# Designing a minibinder for a DUF1854 protein

The target is a bacterial DUF1854 domain-containing protein.

Target sequence: MDVDSRGVSLDMLRFRDVPTFEVRFLEPSQIRLFRTPGSSQIRMTIEGERSVLRVHVVRCFPLSDPNHFLSLRDGMDQEIGILKSLHGLDAESRRIIEEELDRRYFVPVVQKVYSVREEYGTITWDVQTNRGRRVYQVRHLRDNVQEVTPTRLIITDMDGNRFEIPDTTKLDSRSMAIIARAL

Starting binder: MSLKEKLIKILKDYRDNPEEINKAIESNPKLFKYIKDNGILILVTQDKVRIFYKGKAVDFDTMIEIAKKLQ

Predicted complex (target, then binder):
């Protein structure tokens, strides 16, 4: 049995060296998020442990439970830990997370479809959204439509902009007819 | 198929496909609620699956055996 200089069995070191993919749940009271003046860069202090220079936030359940289990990741996209909820964060940290989630997951919601026209493989959507009227140009529609459910669609345009139809059956009959022909 | 049977099938069929587990659960709100109500948390992050039953980490085989005993 091989033993290292600390008296630890090398066989035990091999088990301990196998990657473990543990989840760290962050305590809201022990973290502080802030931005430096004049910068959009998000920083975080984990009280009594360390400071993280770049933080971004990813939802673990973007569809089913978008406000719980938020993965906080560093500038190398490595998970620092998971925040189970926003409850217990100080006001600034909560605001920063909510702003970052809105920025990352902002997707205009289609309220009405005025037209969907195909010209030379590009499909132009003229729609009313909760963020105003928008014109989206979508290439290769089948490749750029995500059916989240049979009635919930997320479409990505040529510029990477996304827009959502939360429930196709709740659109007005003209909008539904236009979409049915296009898809 | 019952929600229990759907959970067991997903765990058996997709144990090596983390994204398919997440997709199957995320697309079925009743299944997501069933999992949550039974104290089960299935986290798929960075192409890895971590399963917790009532706060304790469990592997796939253990979760399948637990699921067989659920209502």
């Amino acid at each position: 049995m091989d033993v290292d200089s600390r008296g630890v069995s090398l066989d035990m070191l091999r088990f301990r060296d196998v990657p473990t993919f543990e989840v760290r749940f962050l305590e809201p009271s022990q973290i502080r998020l802030f931005r430096t003046p004049g910068s959009s860069q998000i920083r975080m202090t984990i009280e009594g442990e360390r400071s993280v220079l770049r933080v971004h936030v990813v939802r673990c359940f973007p569809l089913s439970d978008p406000n719980h289990f938020l993965s906080l990741r560093d500038g190398m996209d490595q998970e620092i830990g998971i925040l189970k909820s926003l409850h217990g964060l100080d006001a600034e940290s909560r605001r920063i997370i909510e702003e970052e989630l809105d920025r990352r997951y902002f997707v205009p919601v289609v309220q009405k479809v005025y037209s969907v026209r195909e010209e030379y493989g590009t499909i132009t959507w003229d729609v009313q959204t909760n963020r105003g009227r928008r014109v989206y140009q979508v290439r290769h529609l089948r490749d750029n439509v995500q059916e989240v459910t049979p009635t919930r669609l997320i479409i990505t345009d040529m510029d990477g902009n996304r827009f959502e139809i939360p429930d196709t059956t709740k659109l007005d009959s003209r909008s539904m007819a236009i979409i049915a022909r296009a898809l | 198929m019952s929600l229990k049977e759907k959970l067991i099938k997903i765990l058996k069929d997709y144990r090596d496909n983390p994204e398919e587990i997440n997709k199957a659960i995320e697309s079925n709100p009743k299944l997501f609620k069933y999992i949550k109500d039974n104290g089960i948390l299935i986290l798929v992050t960075q192409d890895k699956v971590r399963i917790f039953y009532k706060g304790k980490a469990v592997d796939f085989d253990t979760m399948i055996e637990i699921a067989k005993k659920l209502q």

All structures and binding effects described here are computed predictions, not measurements.

## Candidate 1

What do S27→G, Q46→M and K69→F do to the starting binder?

Prediction: Computed binding goes up, and this design becomes the baseline. Loop residue Q46 hydrogen-bonds to the target's D77 backbone, whereas methionine lies against target R73, Q78 and E79. In helix 4, the new phenylalanine reaches target V8, while position 27 makes no lasting contact. Added nonpolar contact may explain the gain, though no change is isolated.

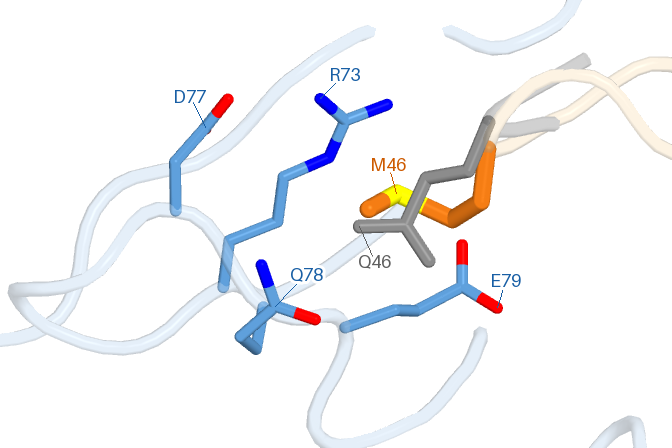
Q46→M beside target R73, D77, Q78 and E79, with the old side chain gray, the new one orange and target residues blue. In every panel, a dashed line is a polar contact in that particular model; a bond that most other predictions lack is treated as absent in the text.

## Candidate 2

How does the baseline respond to P29→N, F32→Q, R50→L and T62→L?

Prediction: Predicted binding is much weaker, with no reliable placement on the target. Helix 3 loses the F32 ring that rests on target F61, S64 and D65, and strand 2 loses R50's salt bridge to target E22. Either loss could matter.

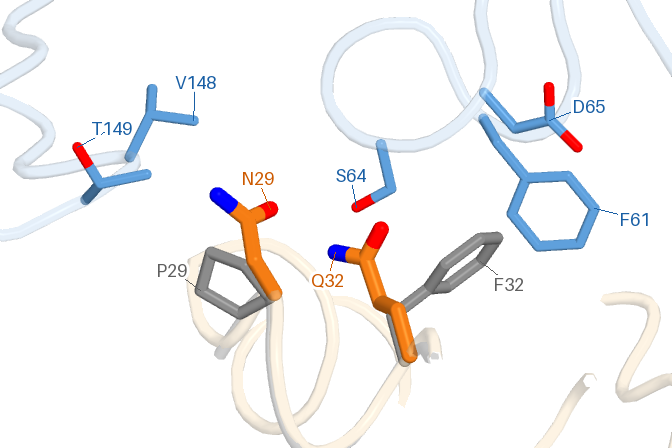
F32→Q and P29→N overlaid on the earlier pose, with target F61, S64 and D65.

## Candidate 3

What happens with F32→Y alone?

Prediction: The change is predicted to be very harmful, leaving the binding geometry uncertain. Tyrosine only adds a hydroxyl to the ring beside target F61, S64 and D65, so the old contacts do not explain this result.

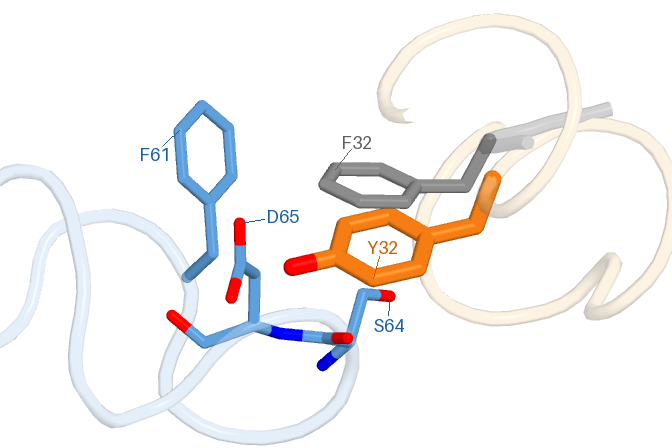
F32→Y overlaid on the earlier pose, with target F61, S64 and D65.

## Candidate 4

What follows from P29→K, F32→N, V58→A and F69→Y?

Prediction: This is a far poorer predicted binder, without a dependable pose. Asparagine removes the aromatic surface at binder position 32, and tyrosine adds polarity where the binder meets target V8. Both could cost nonpolar contact.

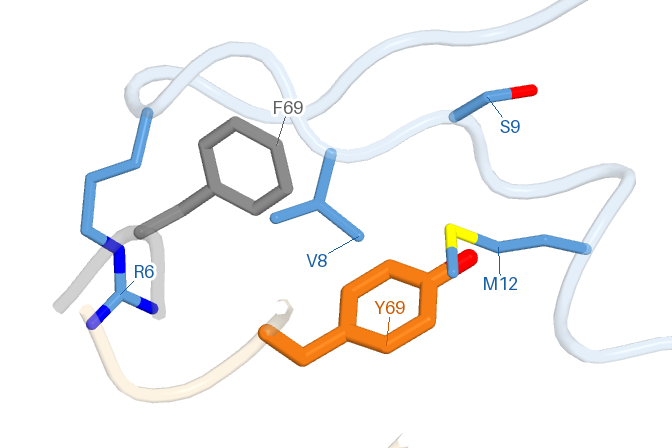
F69→Y overlaid on the earlier pose, with target R6, V8, S9 and M12.

## Candidate 5

How do I42→V, R50→Y and F69→V fare?

Prediction: Computed binding drops sharply, and no convincing complex emerges. Tyrosine cannot reproduce R50's charge pairing with target E22, and the valines shrink side chains near target F61 and V8.

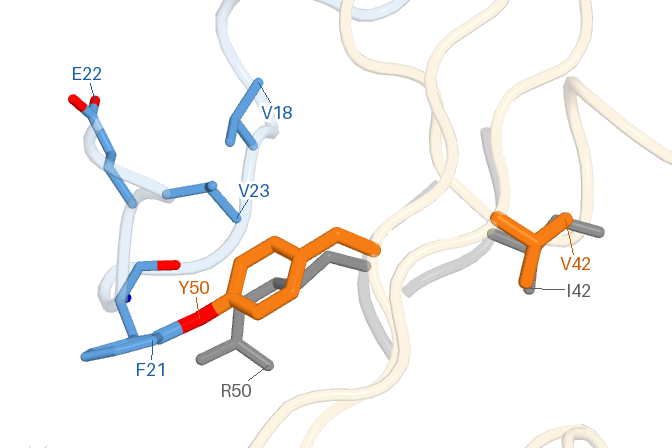
R50→Y and I42→V, with target V18, F21, E22 and V23.

## Candidate 6

What is the effect of P29→Q, K36→L, R50→E and L70→I?

Prediction: The set is predicted to be very harmful, and the pose is unresolved. The binder gives up its salt bridges from K36 to target D65 and from R50 to target E22. Glutamate at 50 may also repel E22.

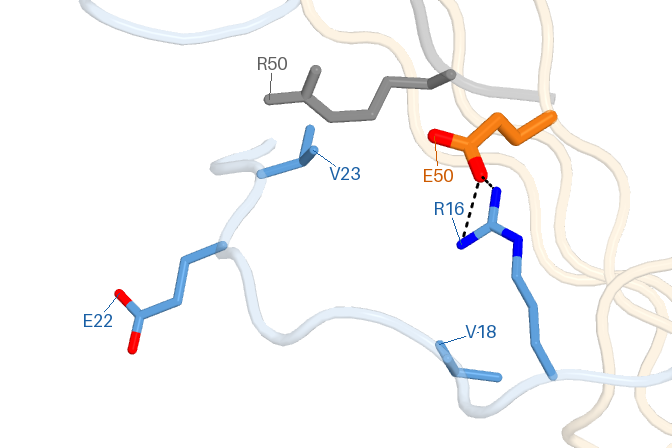
R50→E, with target R16, V18, E22 and V23.

## Candidate 7

What about K12→R, F32→Y, A57→G and D59→S?

Prediction: Predicted binding is stronger, and these changes enter the baseline. Y32 keeps the ring's contacts with target F61, S64 and D65 and adds a hydrogen bond to D65. Binder loop residues 57 and 59 trade contact with target V18 for a light touch near D17, while R12 stays off the interface. Since F32→Y alone does badly in candidate 3, its value apparently depends on the accompanying changes.

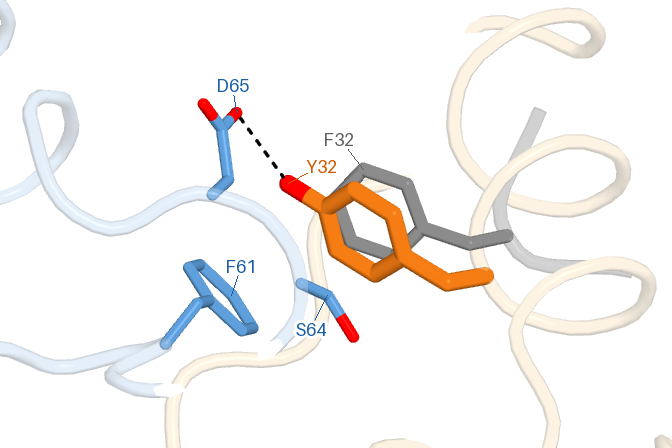
F32→Y, with target F61, S64 and D65.

## Candidate 8

What does E26→D do by itself?

Prediction: It is predicted to be helpful and joins the baseline. In helix 2, aspartate retains glutamate's contacts with target F61 and L63 and its hydrogen bonds to the L63 and S64 backbone. It also reaches target P62, and the binder's own backbone now bonds to S64. The shorter side chain probably lets this loop nestle closer.

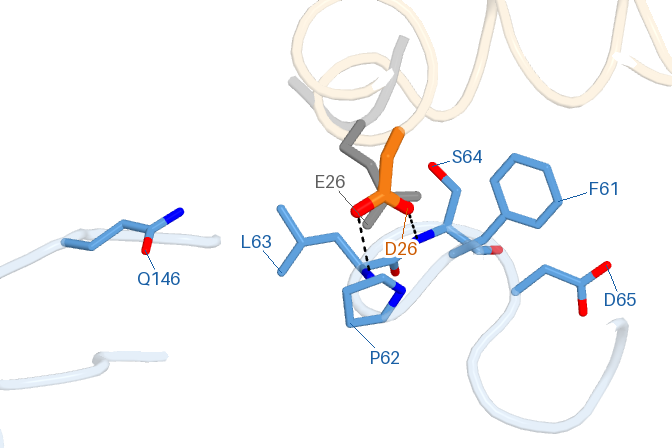
E26→D, with target F61, P62, L63, S64 and D65.

## Candidate 9

How do R12→K, D47→G and Q71→N affect the design?

Prediction: Computed binding is essentially unchanged, so the baseline stays. These positions, in helix 1, a loop and the tail, make no persistent target contact before or after.

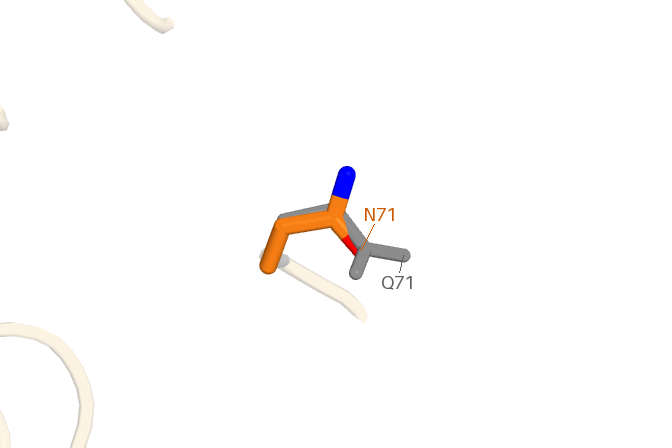
Q71→N, with no target residue near enough to draw.

## Candidate 10

What comes of N22→K, I35→L and Q71→N?

Prediction: The changes are predicted to be harmless but are not kept. In helix 2, N22 brushes target C60 and F61, and lysine just as lightly meets R59, C60 and P62. Positions 35 and 71 stay clear. The salt bridge from binder K36 to target D65 disappears, suggesting that it is dispensable here.

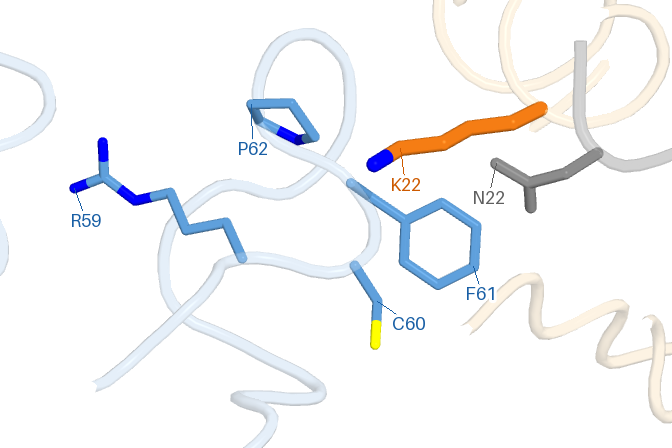
N22→K, with target R59, C60, F61 and P62.

## Candidate 11

How does the design take D26→E, I42→M, T45→S and Y53→F?

Prediction: Predicted binding is far weaker, with no trustworthy pose. Restoring glutamate undoes candidate 8's gain, but that longer residue is compatible with earlier baselines, so the other changes probably contribute. In strand 1, serine lacks the methyl group of T45, which both hydrogen-bonds to and rests against target E79.

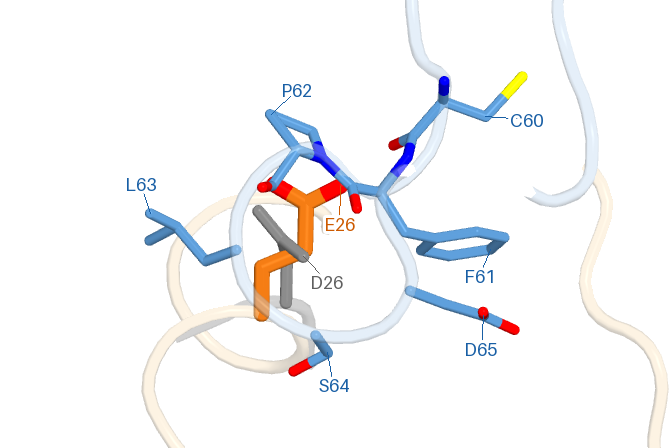
D26→E overlaid on the earlier pose, with target residues C60 through D65.

## Candidate 12

What results from N17→D, N22→K and Q71→N?

Prediction: This is about as good a predicted binder as the baseline, which stands. K22 again only skims target R59, C60 and P62, and binder positions 17 and 71 remain outside the interface.

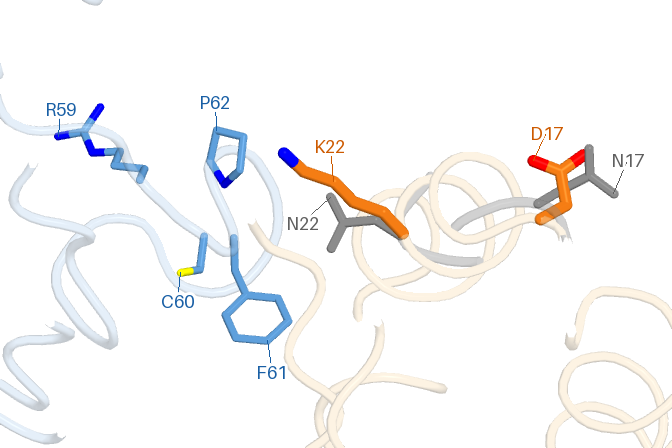
N22→K and N17→D, with target R59, C60, F61 and P62.

## Candidate 13

What do K36→V, F52→H and G57→H bring?

Prediction: Computed binding falls steeply, and the binder's position becomes uncertain. In strand 2, F52 covers target V23 and F25, a greasy surface that may suit polar histidine poorly. K36's salt bridge also goes, though candidate 10 tolerates losing that interaction.

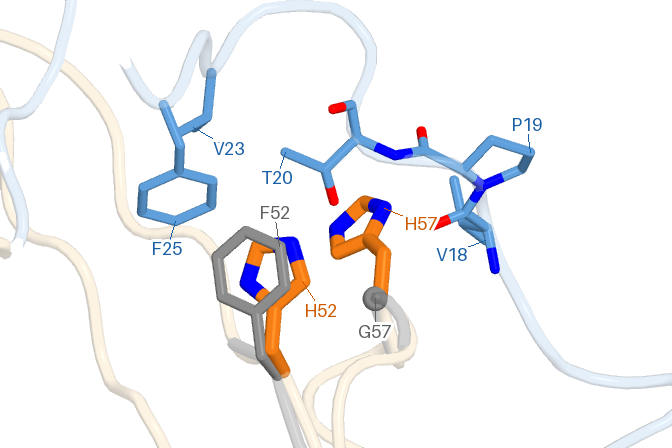
F52→H and G57→H overlaid on the earlier pose, with target V18, V23 and F25.

## Candidate 14

What happens with P29→S alone?

Prediction: The candidate is a much poorer predicted binder, and its pose shifts. Both residues only graze target S64, so direct contact explains little. Proline's rigidity may help position helix 3, which carries Y32.

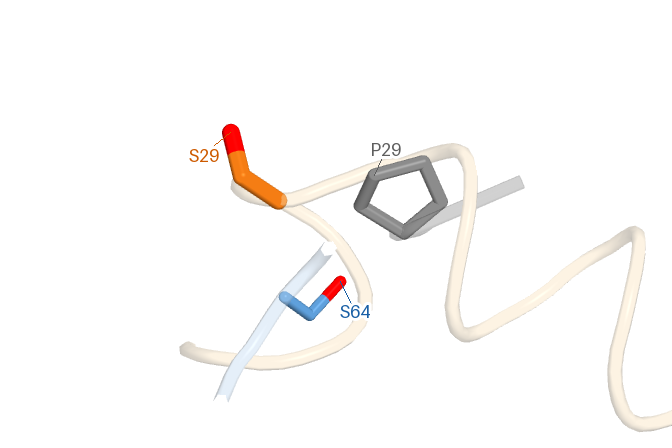
P29→S, with target S64.

## Candidate 15

How do R50→V, F52→V, G57→L and V58→Y perform?

Prediction: Together they are predicted to be very harmful, giving no credible pose. The valines shorten binder side chains that reach target V23 and F25, while the bulkier loop residues may crowd target V18.

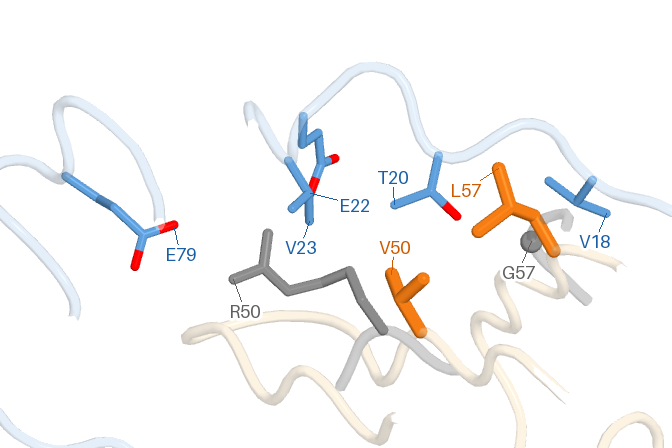
R50→V and G57→L overlaid on the earlier pose, with target V18, T20, E22 and V23.

## Candidate 16

What follows from D26→H, Y32→H, L41→I and L43→I?

Prediction: Predicted binding is much weaker, and the complex is poorly defined. The histidines replace both residues that hydrogen-bond to the target's L63–D65 stretch. In strand 1, L41 and L43 sit against target F25, F61 and F69, where isoleucine's different branching may fit less well.

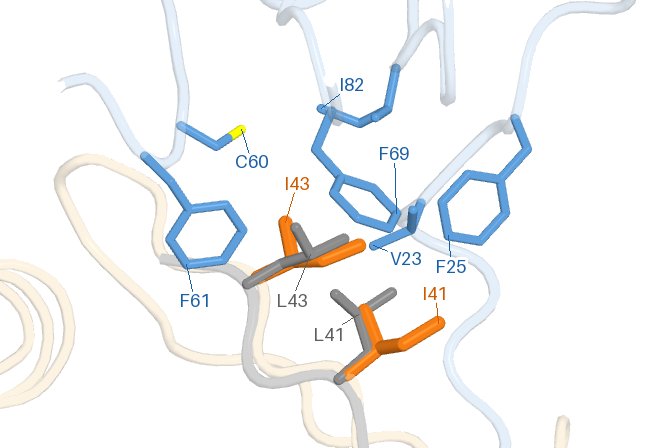
L43→I and L41→I overlaid on the earlier pose, with target F25, C60, F61 and F69.

## Candidate 17

What is the outcome of D26→H, Y32→F, L41→W and F69→L?

Prediction: Computed binding goes down sharply, without a reliable arrangement. Histidine lacks D26's carboxylate, and phenylalanine cannot make Y32's hydrogen bond to target D65. Tryptophan may also be too large for L41's place among the target's phenylalanines.

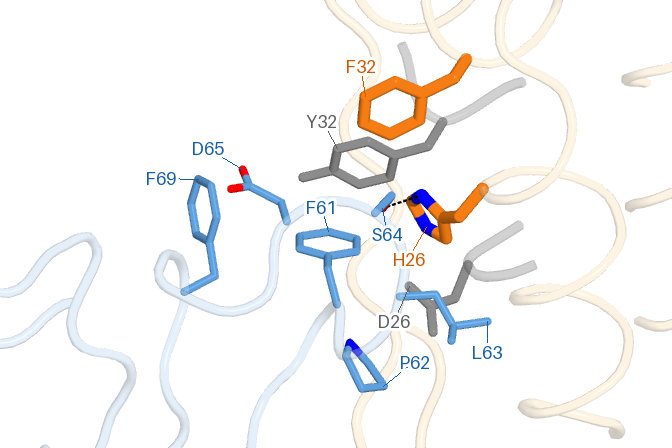
D26→H and Y32→F, with target F61, L63, S64 and D65.

## Candidate 18

How does the baseline handle G57→Y, V58→K and F69→V?

Prediction: This is a far poorer predicted binder, whose placement is unclear. The original residues have only glancing contact with target V18 or R6, which leaves the result largely unexplained. Replacing glycine might strain the binder's loop.

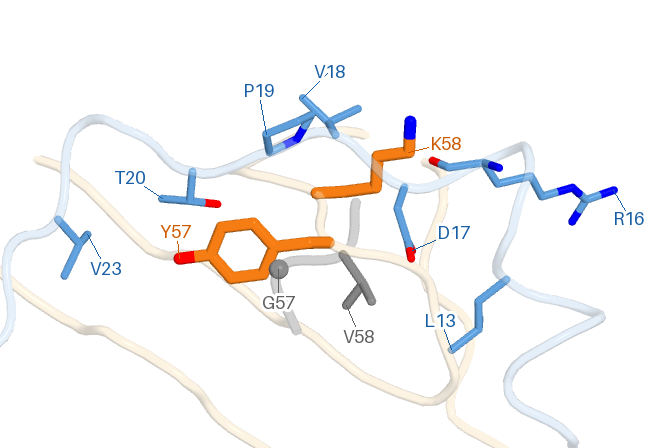
G57→Y and V58→K overlaid on the earlier pose, with target R16, D17, V18 and P19.

## What the predictions favor

Candidate 8 is the best design, a far better predicted binder than the start, with a confidently modelled interface. It carries K12→R, E26→D, S27→G, F32→Y, Q46→M, A57→G, D59→S and K69→F.

Final binder: MSLKEKLIKILRDYRDNPEEINKAIDGNPKLYKYIKDNGILILVTMDKVRIFYKGKGVSFDTMIEIAKFLQ

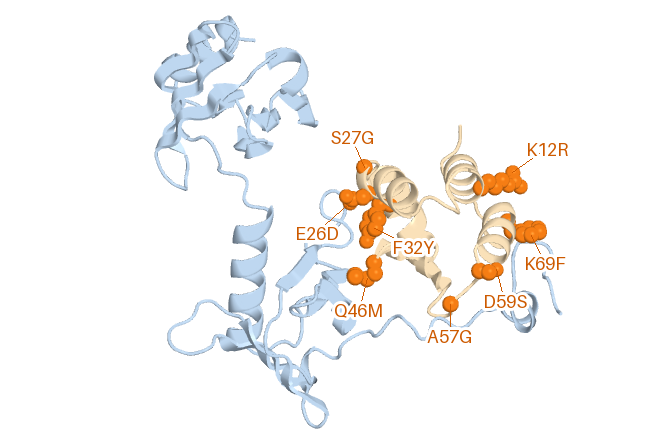
The final complex, with the target pale blue, the binder pale orange and side chains differing from the start as orange spheres.

The predictions favor nonpolar cover for the target's V23, F25, F61 and F69, supplied by binder L41, L43 and F52 and the long side chain of R50. Along the target's F61–D65 loop, they favor a short hydrogen-bond acceptor at binder position 26 and an aromatic ring at 32, with tyrosine succeeding only alongside other changes. Binder K36 pairs with target D65 but seems less essential. T45 and M46 add a hydrogen bond and packing around target E79, and T62 rests on target L13.

The predictions argue against replacing binder P29 with serine. More tentatively, because these changes come in groups, they disfavor losing the ring at 32, 52 or 69, replacing R50, reshaping the leucines at 41 and 43, and adding bulk at 57.